Shaping a nanobody against bacterial NusG

Our target was NusG, a bacterial transcription termination and antitermination protein.

Target sequence: MAWYVAHTRSGCEQKVKSSIEQQAKVLGLRDKIFRVIVPQEEHREIVRGSRTTVKHKVYPGYVFIEMILTDDTWALVKNTENVTHFLGTAREPMPIKESEMQTILKRMGMQADGPIIDLAVGDRVVVLIGPFADFNGIIQEIDYDKQKSKVLLSVFGRETPVELSFNEIEKTSDA

Starting nanobody: DVQLQASGGGSVQAGGSLRLSCVASQNFLYGYPMGWYRQVPGSQRERVALILLSLTDYAGSVEGRFTISRDNAKNSIYLQMNNLKPEDSAVYYCRAEFFSLYWGQGTQVTVSS

Predicted structure:
Amino acid sequence: MAWYVAHTRSGCEQKVKSSIEQQAKVLGLRDKIFRVIVPQEEHREIVRGSRTTVKHKVYPGYVFIEMILTDDTWALVKNTENVTHFLGTAREPMPIKESEMQTILKRMGMQADGPIIDLAVGDRVVVLIGPFADFNGIIQEIDYDKQKSKVLLSVFGRETPVELSFNEIEKTSDA
Amino acid sequence: DVQLQASGGGSVQAGGSLRLSCVASQNFLYGYPMGWYRQVPGSQRERVALILLSLTDYAGSVEGRFTISRDNAKNSIYLQMNNLKPEDSAVYYCRAEFFSLYWGQGTQVTVSS
Repeated sequence: MAWYVAHTRSGCEQKVKSSIEQQAKVLGLRDKIFRVIVPQEEHREIVRGSRTTVKHKVYPGYVFIEMILTDDTWALVKNTENVTHFLGTAREPMPIKESEMQTILKRMGMQADGPIIDLAVGDRVVVLIGPFADFNGIIQEIDYDKQKSKVLLSVFGRETPVELSFNEIEKTSDA
Repeated sequence: DVQLQASGGGSVQAGGSLRLSCVASQNFLYGYPMGWYRQVPGSQRERVALILLSLTDYAGSVEGRFTISRDNAKNSIYLQMNNLKPEDSAVYYCRAEFFSLYWGQGTQVTVSS
């Protein structure tokens, strides 16, 4: 079982996702095709004078599939309308490295089946990406609407407050 | 904002090779798509190559001849272009996508018969 990437016609990503899910049910392949996702990031912007949450596709033209690669799962995805090919070699799909896929899922808040909103002031976190990657800190302030936090990091022995999005940090269990 | 600086273009004979470089002003965000596009005057920019995580994707016209790669330590992506043909002549642009499109300056590639 691994994650694979299928190239789709632009704008057809959600249609492809639905078709693969439907076909997996019809063809009895739900025990081999587990998740089909179109990765998105939420972005707050001002639309007509109001703050709104807008989803933006991170990988336009691509659909990510968690599956066991077999002749029938490969054929199902390859033959789905609006799928052009799998990424990989000309002869076979290549899986995404597991560590890369876990980073994507965490960054997009898809660890369990959707956004993770168990963060609170006082929680200890580690920074996952950016110039402060691998530094530890404590959440001082949190904005659930903007999905942002002010984290007090320990940087070279100094406490430095930094604004980080929820998908840039991970709650740690070791205080 | 991300700024992209493309370089490495030039003139070569058919069958020759060139290597394009694109340097980003900020660290690459892990997993964000980056790629190379090309444009012939009077036409739209077309995608040549994309790098997405450790995976790559190519236009059919360049598959097997062009190789995209990424060096995170140098904040750079590259396009190795081998067995160049006159139809590969174009202005080449690098691109990054993160909520907004960021384009590099074009670098001219000219392949003579």

The site spanned a loop carrying NusG's Y59, strands bearing Y62 and H85, and a helix presenting E100, I104 and R107. All structures and binding effects here came from computation, not experiment. Each step mutated the binder and was compared with the baseline, the best design so far. Numbering runs sequentially along each chain, without an antibody scheme.

Step 1. We began with D57Y in CDR2 and F99W in CDR3. D57 had hydrogen-bonded to NusG's Y62 and H85 and touched L87, while F99 lay against its E41, H43 and H56. With these mutations, the binder was predicted to bind about as before, so the baseline stayed. In a shifted pose, Y57 rested on the target's H85 and W99 on its E41. New packing elsewhere may have offset the lost hydrogen bonds.

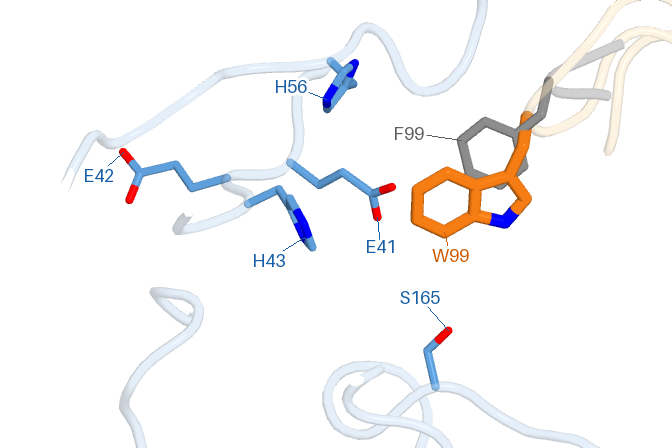
F99W near target E41, H43 and H56, with the old side chain gray, the new one orange and target residues blue. In every panel, a dashed line is a polar contact in that particular model; the text follows the consensus of the predictions, so the two can differ.

Step 2. Next came Y32F and P33Q in CDR1. Y32 had hydrogen-bonded to the target's E41 and R107, and P33 sat against its Y59. In silico, the pair lowered affinity and was dropped. No reliable pose emerged, so we could only suspect the missing hydroxyl, or a polar amide beside an aromatic ring.

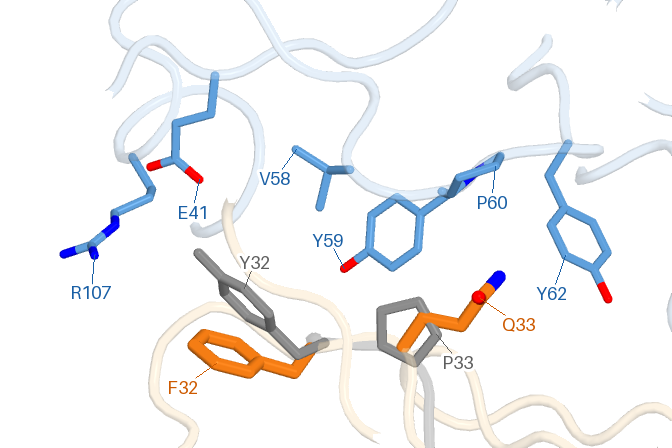
Y32F and P33Q with target E41, Y59 and R107.

Step 3. This step combined L29I and Y30W in CDR1, L53F in CDR2 and F98L in CDR3. L29 had grazed NusG's R107, Y30 hydrogen-bonded to its E100 and R107, L53 touched its E100 and I104, and F98 had no lasting partner. Against the target, this form was predicted to outperform the baseline, and all four mutations were kept. The pose moved: W30 lay on NusG's E100, F53 added T103, L98 brushed V58, and I29 made no stable contact. Larger rings may have covered the helix better, though no mutation could be credited alone.

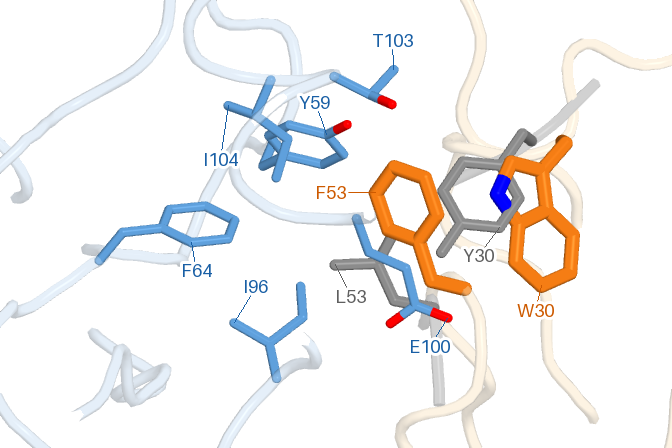
L53F and Y30W with target E100, T103 and I104.

Step 4. Here we had P33K, F53M, S54G and L98T, spread over all three CDRs. P33 had touched NusG's Y59, F53 covered its helix, S54 hydrogen-bonded to its E100, and L98 skimmed its V58. The variant was expected to leave the binder far less able to bind, and was discarded. It could not be placed reliably. Losing a ring and a hydroxyl while adding a charge offered several possible causes.

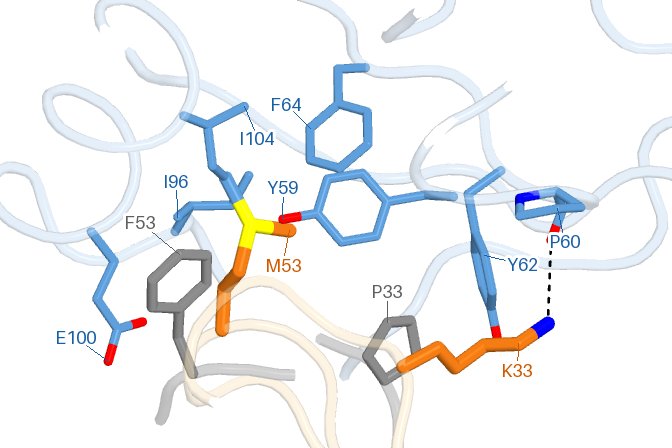
F53M and P33K with target Y59, E100 and I104.

Step 5. G31S in CDR1 came with F53M, L55Y and Y58N in CDR2. G31's backbone had bonded to the target's Y59, F53 lay on the helix, L55 nestled against its V5, L87 and M94, and Y58 had no consistent contact. The modelled interaction lost much of its strength, and the baseline stood. With no trustworthy pose, crowding at positions 31 or 55 was only a guess. F53M had also appeared in step 4, but never alone.

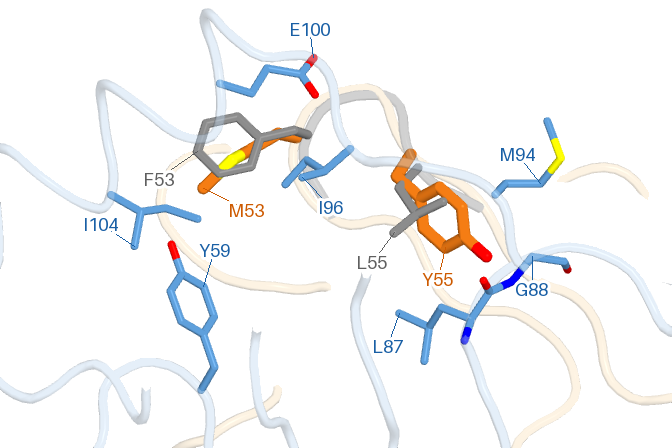
L55Y and F53M laid onto the earlier pose, with target L87, M94, E100 and I104.

Step 6. We then tried Y32W in CDR1 and S54D in CDR2. Y32 had bonded to NusG's E41 and touched its V58 and R107, while S54 bonded to its E100. With this pair, the binder was predicted to bind far more loosely, so neither was kept. The pose was uncertain, but aspartate beside that glutamate could have been repelled, and tryptophan might not have fitted.

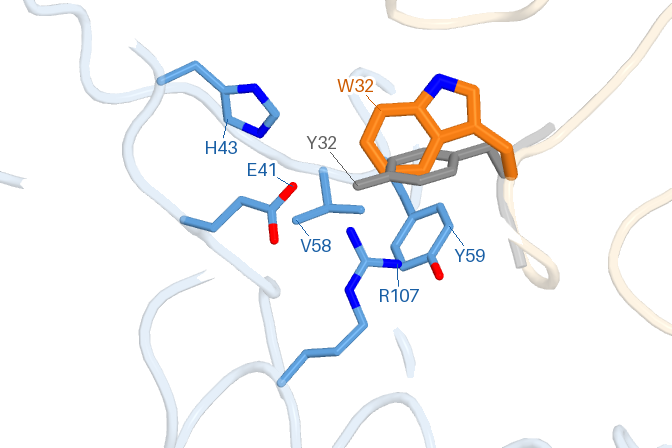
Y32W laid onto the earlier pose, with target E41, V58 and R107.

Step 7. F99L replaced the CDR3 ring resting on the target's H43. In silico, it reduced affinity and was set aside. L99 found no steady partner, and as the binder shifted, its G31 lost the backbone bond to NusG's Y59. The ring had probably helped hold the binder in position.

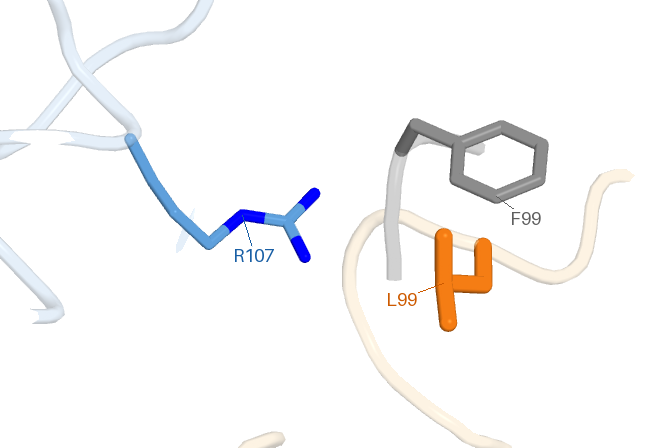
F99L with target R107, the old binder laid onto the new pose.

Step 8. P33L changed the CDR1 proline lying against NusG's Y59. This form was predicted to perform far better than the baseline, and replaced it. L33 reached both Y59 and Y62 of the target. The binder resettled, giving up some packing by Y32 and L50, while its Y58 gained a backbone hydrogen bond to NusG's G88. Leucine's longer nonpolar side chain likely suited the paired tyrosines, though removing proline could also have freed the loop.

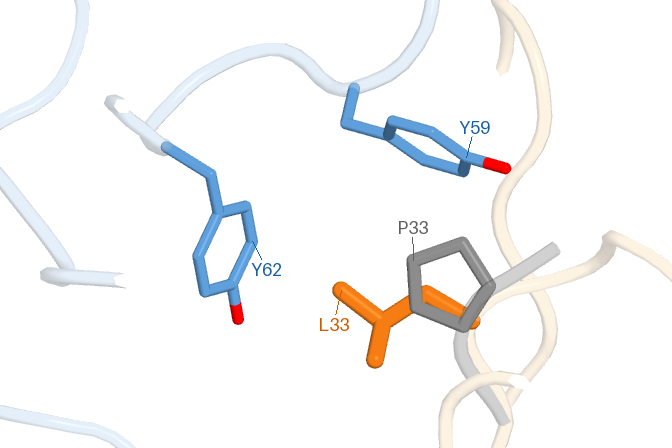
P33L with target Y59 and Y62, the old binder laid onto the new pose.

Step 9. In CDR3 we made E97L and L98F, the latter restoring the original residue. E97 had touched the target's P60, and L98 its Y59. The variant was expected to leave the binder better able to bind, and both mutations were carried forward. L97 packed against NusG's Y59, P60 and Y62, F98 met its V58 and R107, and the binder's framework E63 gained a salt bridge to R91. Removing a charge from this nonpolar patch plausibly helped, as might the ring.

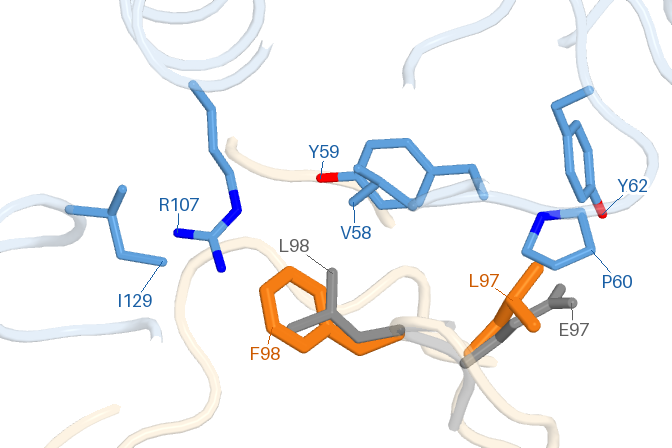
E97L and L98F with target V58, Y59, P60, Y62 and R107, the old binder laid onto the new pose.

Step 10. F98V altered that same CDR3 ring, which lay against NusG's V58 and R107. The computed interaction weakened greatly, so phenylalanine stayed. V98 only grazed the target's V58, the pose slid, and the salt bridge to R91 disappeared. Valine was probably too short to fill the space.

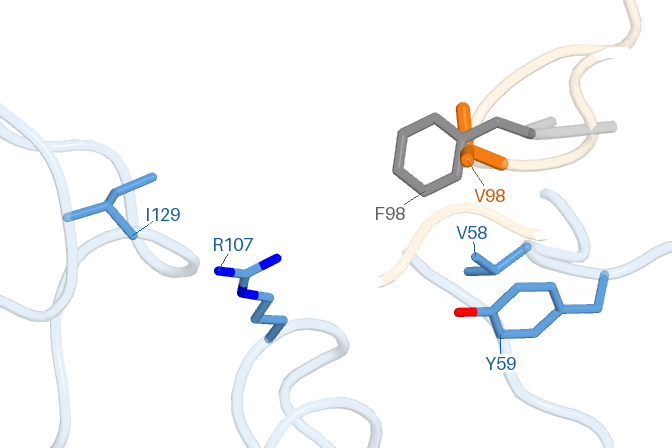
F98V with target V58 and R107.

Step 11. This step joined F28H in CDR1, D57L in CDR2, and L97S and F99T in CDR3. F28 had touched NusG's G130 and P131, D57 its L87 and G88, L97 the tyrosine patch, and F99 its E41 and H56 through V58. With these changes, predicted binding was far looser, and the baseline held. In a shifted pose, H28 moved to the target's Y144, L57 lay on H7, H85 and L87, and T99 hydrogen-bonded to E41, but S97 hardly reached the patch. Lost nonpolar packing was a plausible cause, though nothing was isolated.

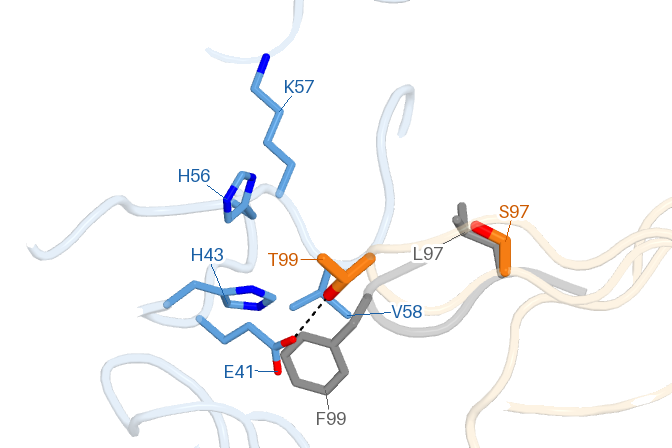
F99T and L97S with target E41, H56 and V58, the old binder laid onto the new pose.

Step 12. We paired Y58G in CDR2 with L97D in CDR3. Y58's backbone had bonded to NusG's G88, and L97 covered its Y59, P60 and Y62. In silico, affinity fell sharply, and both were rejected. The pose shifted, yet G58 kept the backbone bond, whereas D97 made only glancing contacts. A short, charged side chain likely suited the patch poorly, although glycine's flexibility could have contributed.

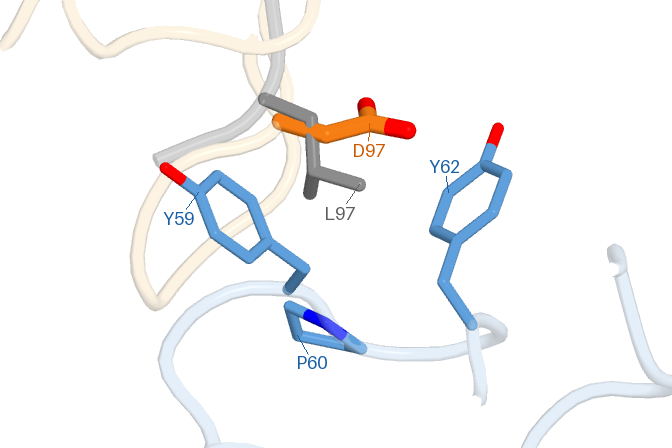
L97D with target Y59, P60 and Y62.

Step 13. L97Y alone changed the CDR3 leucine on the target's Y59, P60 and Y62. This form was predicted to perform far worse than the baseline, and leucine remained. Y97 still touched NusG's P60 and Y62 but lost Y59. The spot seemed to favor leucine's branched shape over a larger ring with a hydroxyl.

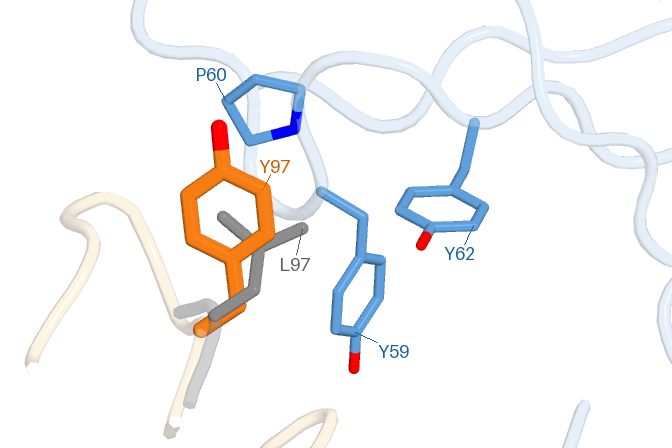
L97Y with target Y59, P60 and Y62.

Step 14. Y58F removed the hydroxyl from the CDR2 residue whose backbone bonded to NusG's G88. The binder was expected to remain about as able to bind, so the baseline was unchanged. F58 preserved that bond, although the binder's E63 lost its salt bridge to the target's R91. Apparently neither the hydroxyl nor that bridge mattered much.

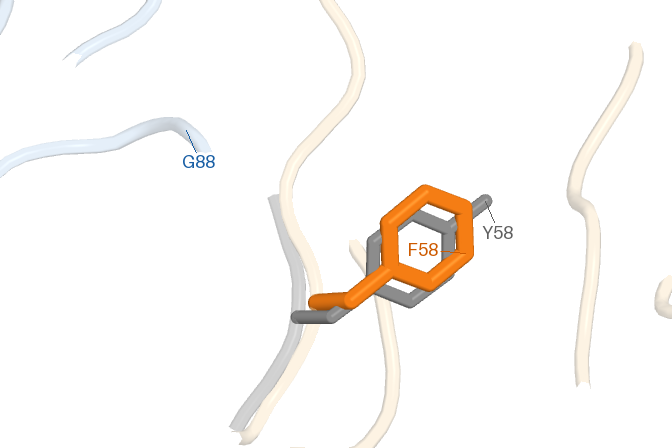
Y58F with target G88.

Step 15. Q26A, W30K and L33M in CDR1 accompanied D57K in CDR2. Q26 had brushed NusG's K148, E163, L164 and E168, and W30 by now lay on its G130 and P131. L33 touched the target's tyrosines, and D57 bonded to its G88 backbone. The modelled interaction lost strength, and the variant was dropped. A26 lost contact, K30 formed a salt bridge to NusG's D134, M33 kept both tyrosines, and K57 lay on H85 and L87. The pose shifted, and the new bridge perhaps failed to repay the lost tryptophan packing and rearranged bonds around G88.

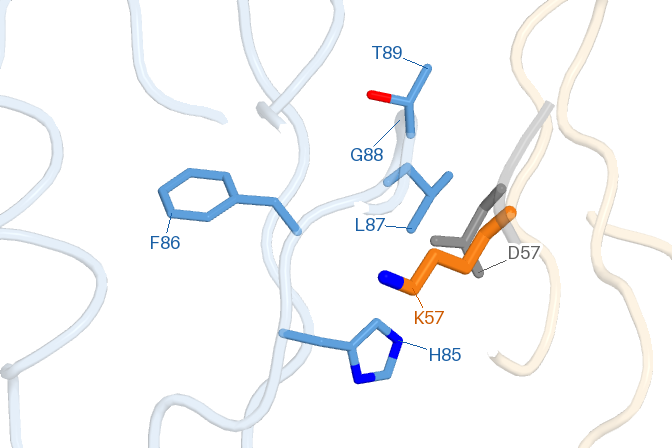
D57K with target H85, L87 and G88.

The best design was therefore that of step 9, carrying L29I, Y30W, P33L, L53F and E97L. It had a confidently modelled interface and was predicted to bind far better than the start.

Final nanobody: DVQLQASGGGSVQAGGSLRLSCVASQNFIWGYLMGWYRQVPGSQRERVALILFSLTDYAGSVEGRFTISRDNAKNSIYLQMNNLKPEDSAVYYCRALFFSLYWGQGTQVTVSS

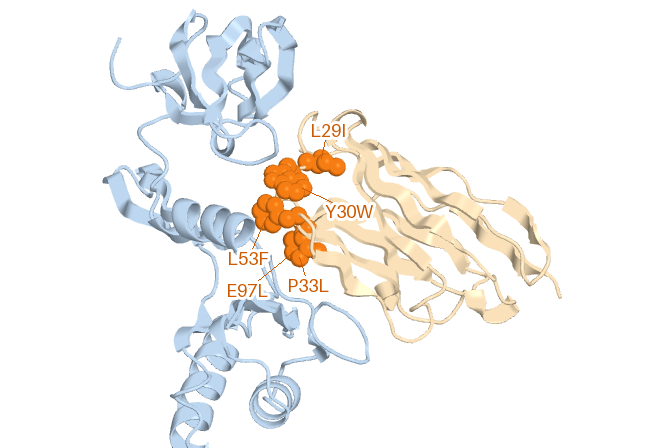
The final complex, with the target pale blue, the binder pale orange and side chains that differ from the start as orange spheres.

So what did this target want? Above all, the predictions favored leucines at binder positions 33 and 97, against NusG's Y59 and Y62, and phenylalanines at 98 and 99, flanking its V58. With support only from combined changes, they favored binder rings at 28 and 30 over the target's G130 and P131, F53 on its helix, S54 bonding to its E100, and L55 against its L87 and M94. Binder position 58 reached NusG's G88 through the backbone and accepted tyrosine or phenylalanine. The predictions argued against valine at 98, leucine at 99 and tyrosine at 97 and, less directly, against polar or charged side chains at 33 and 97.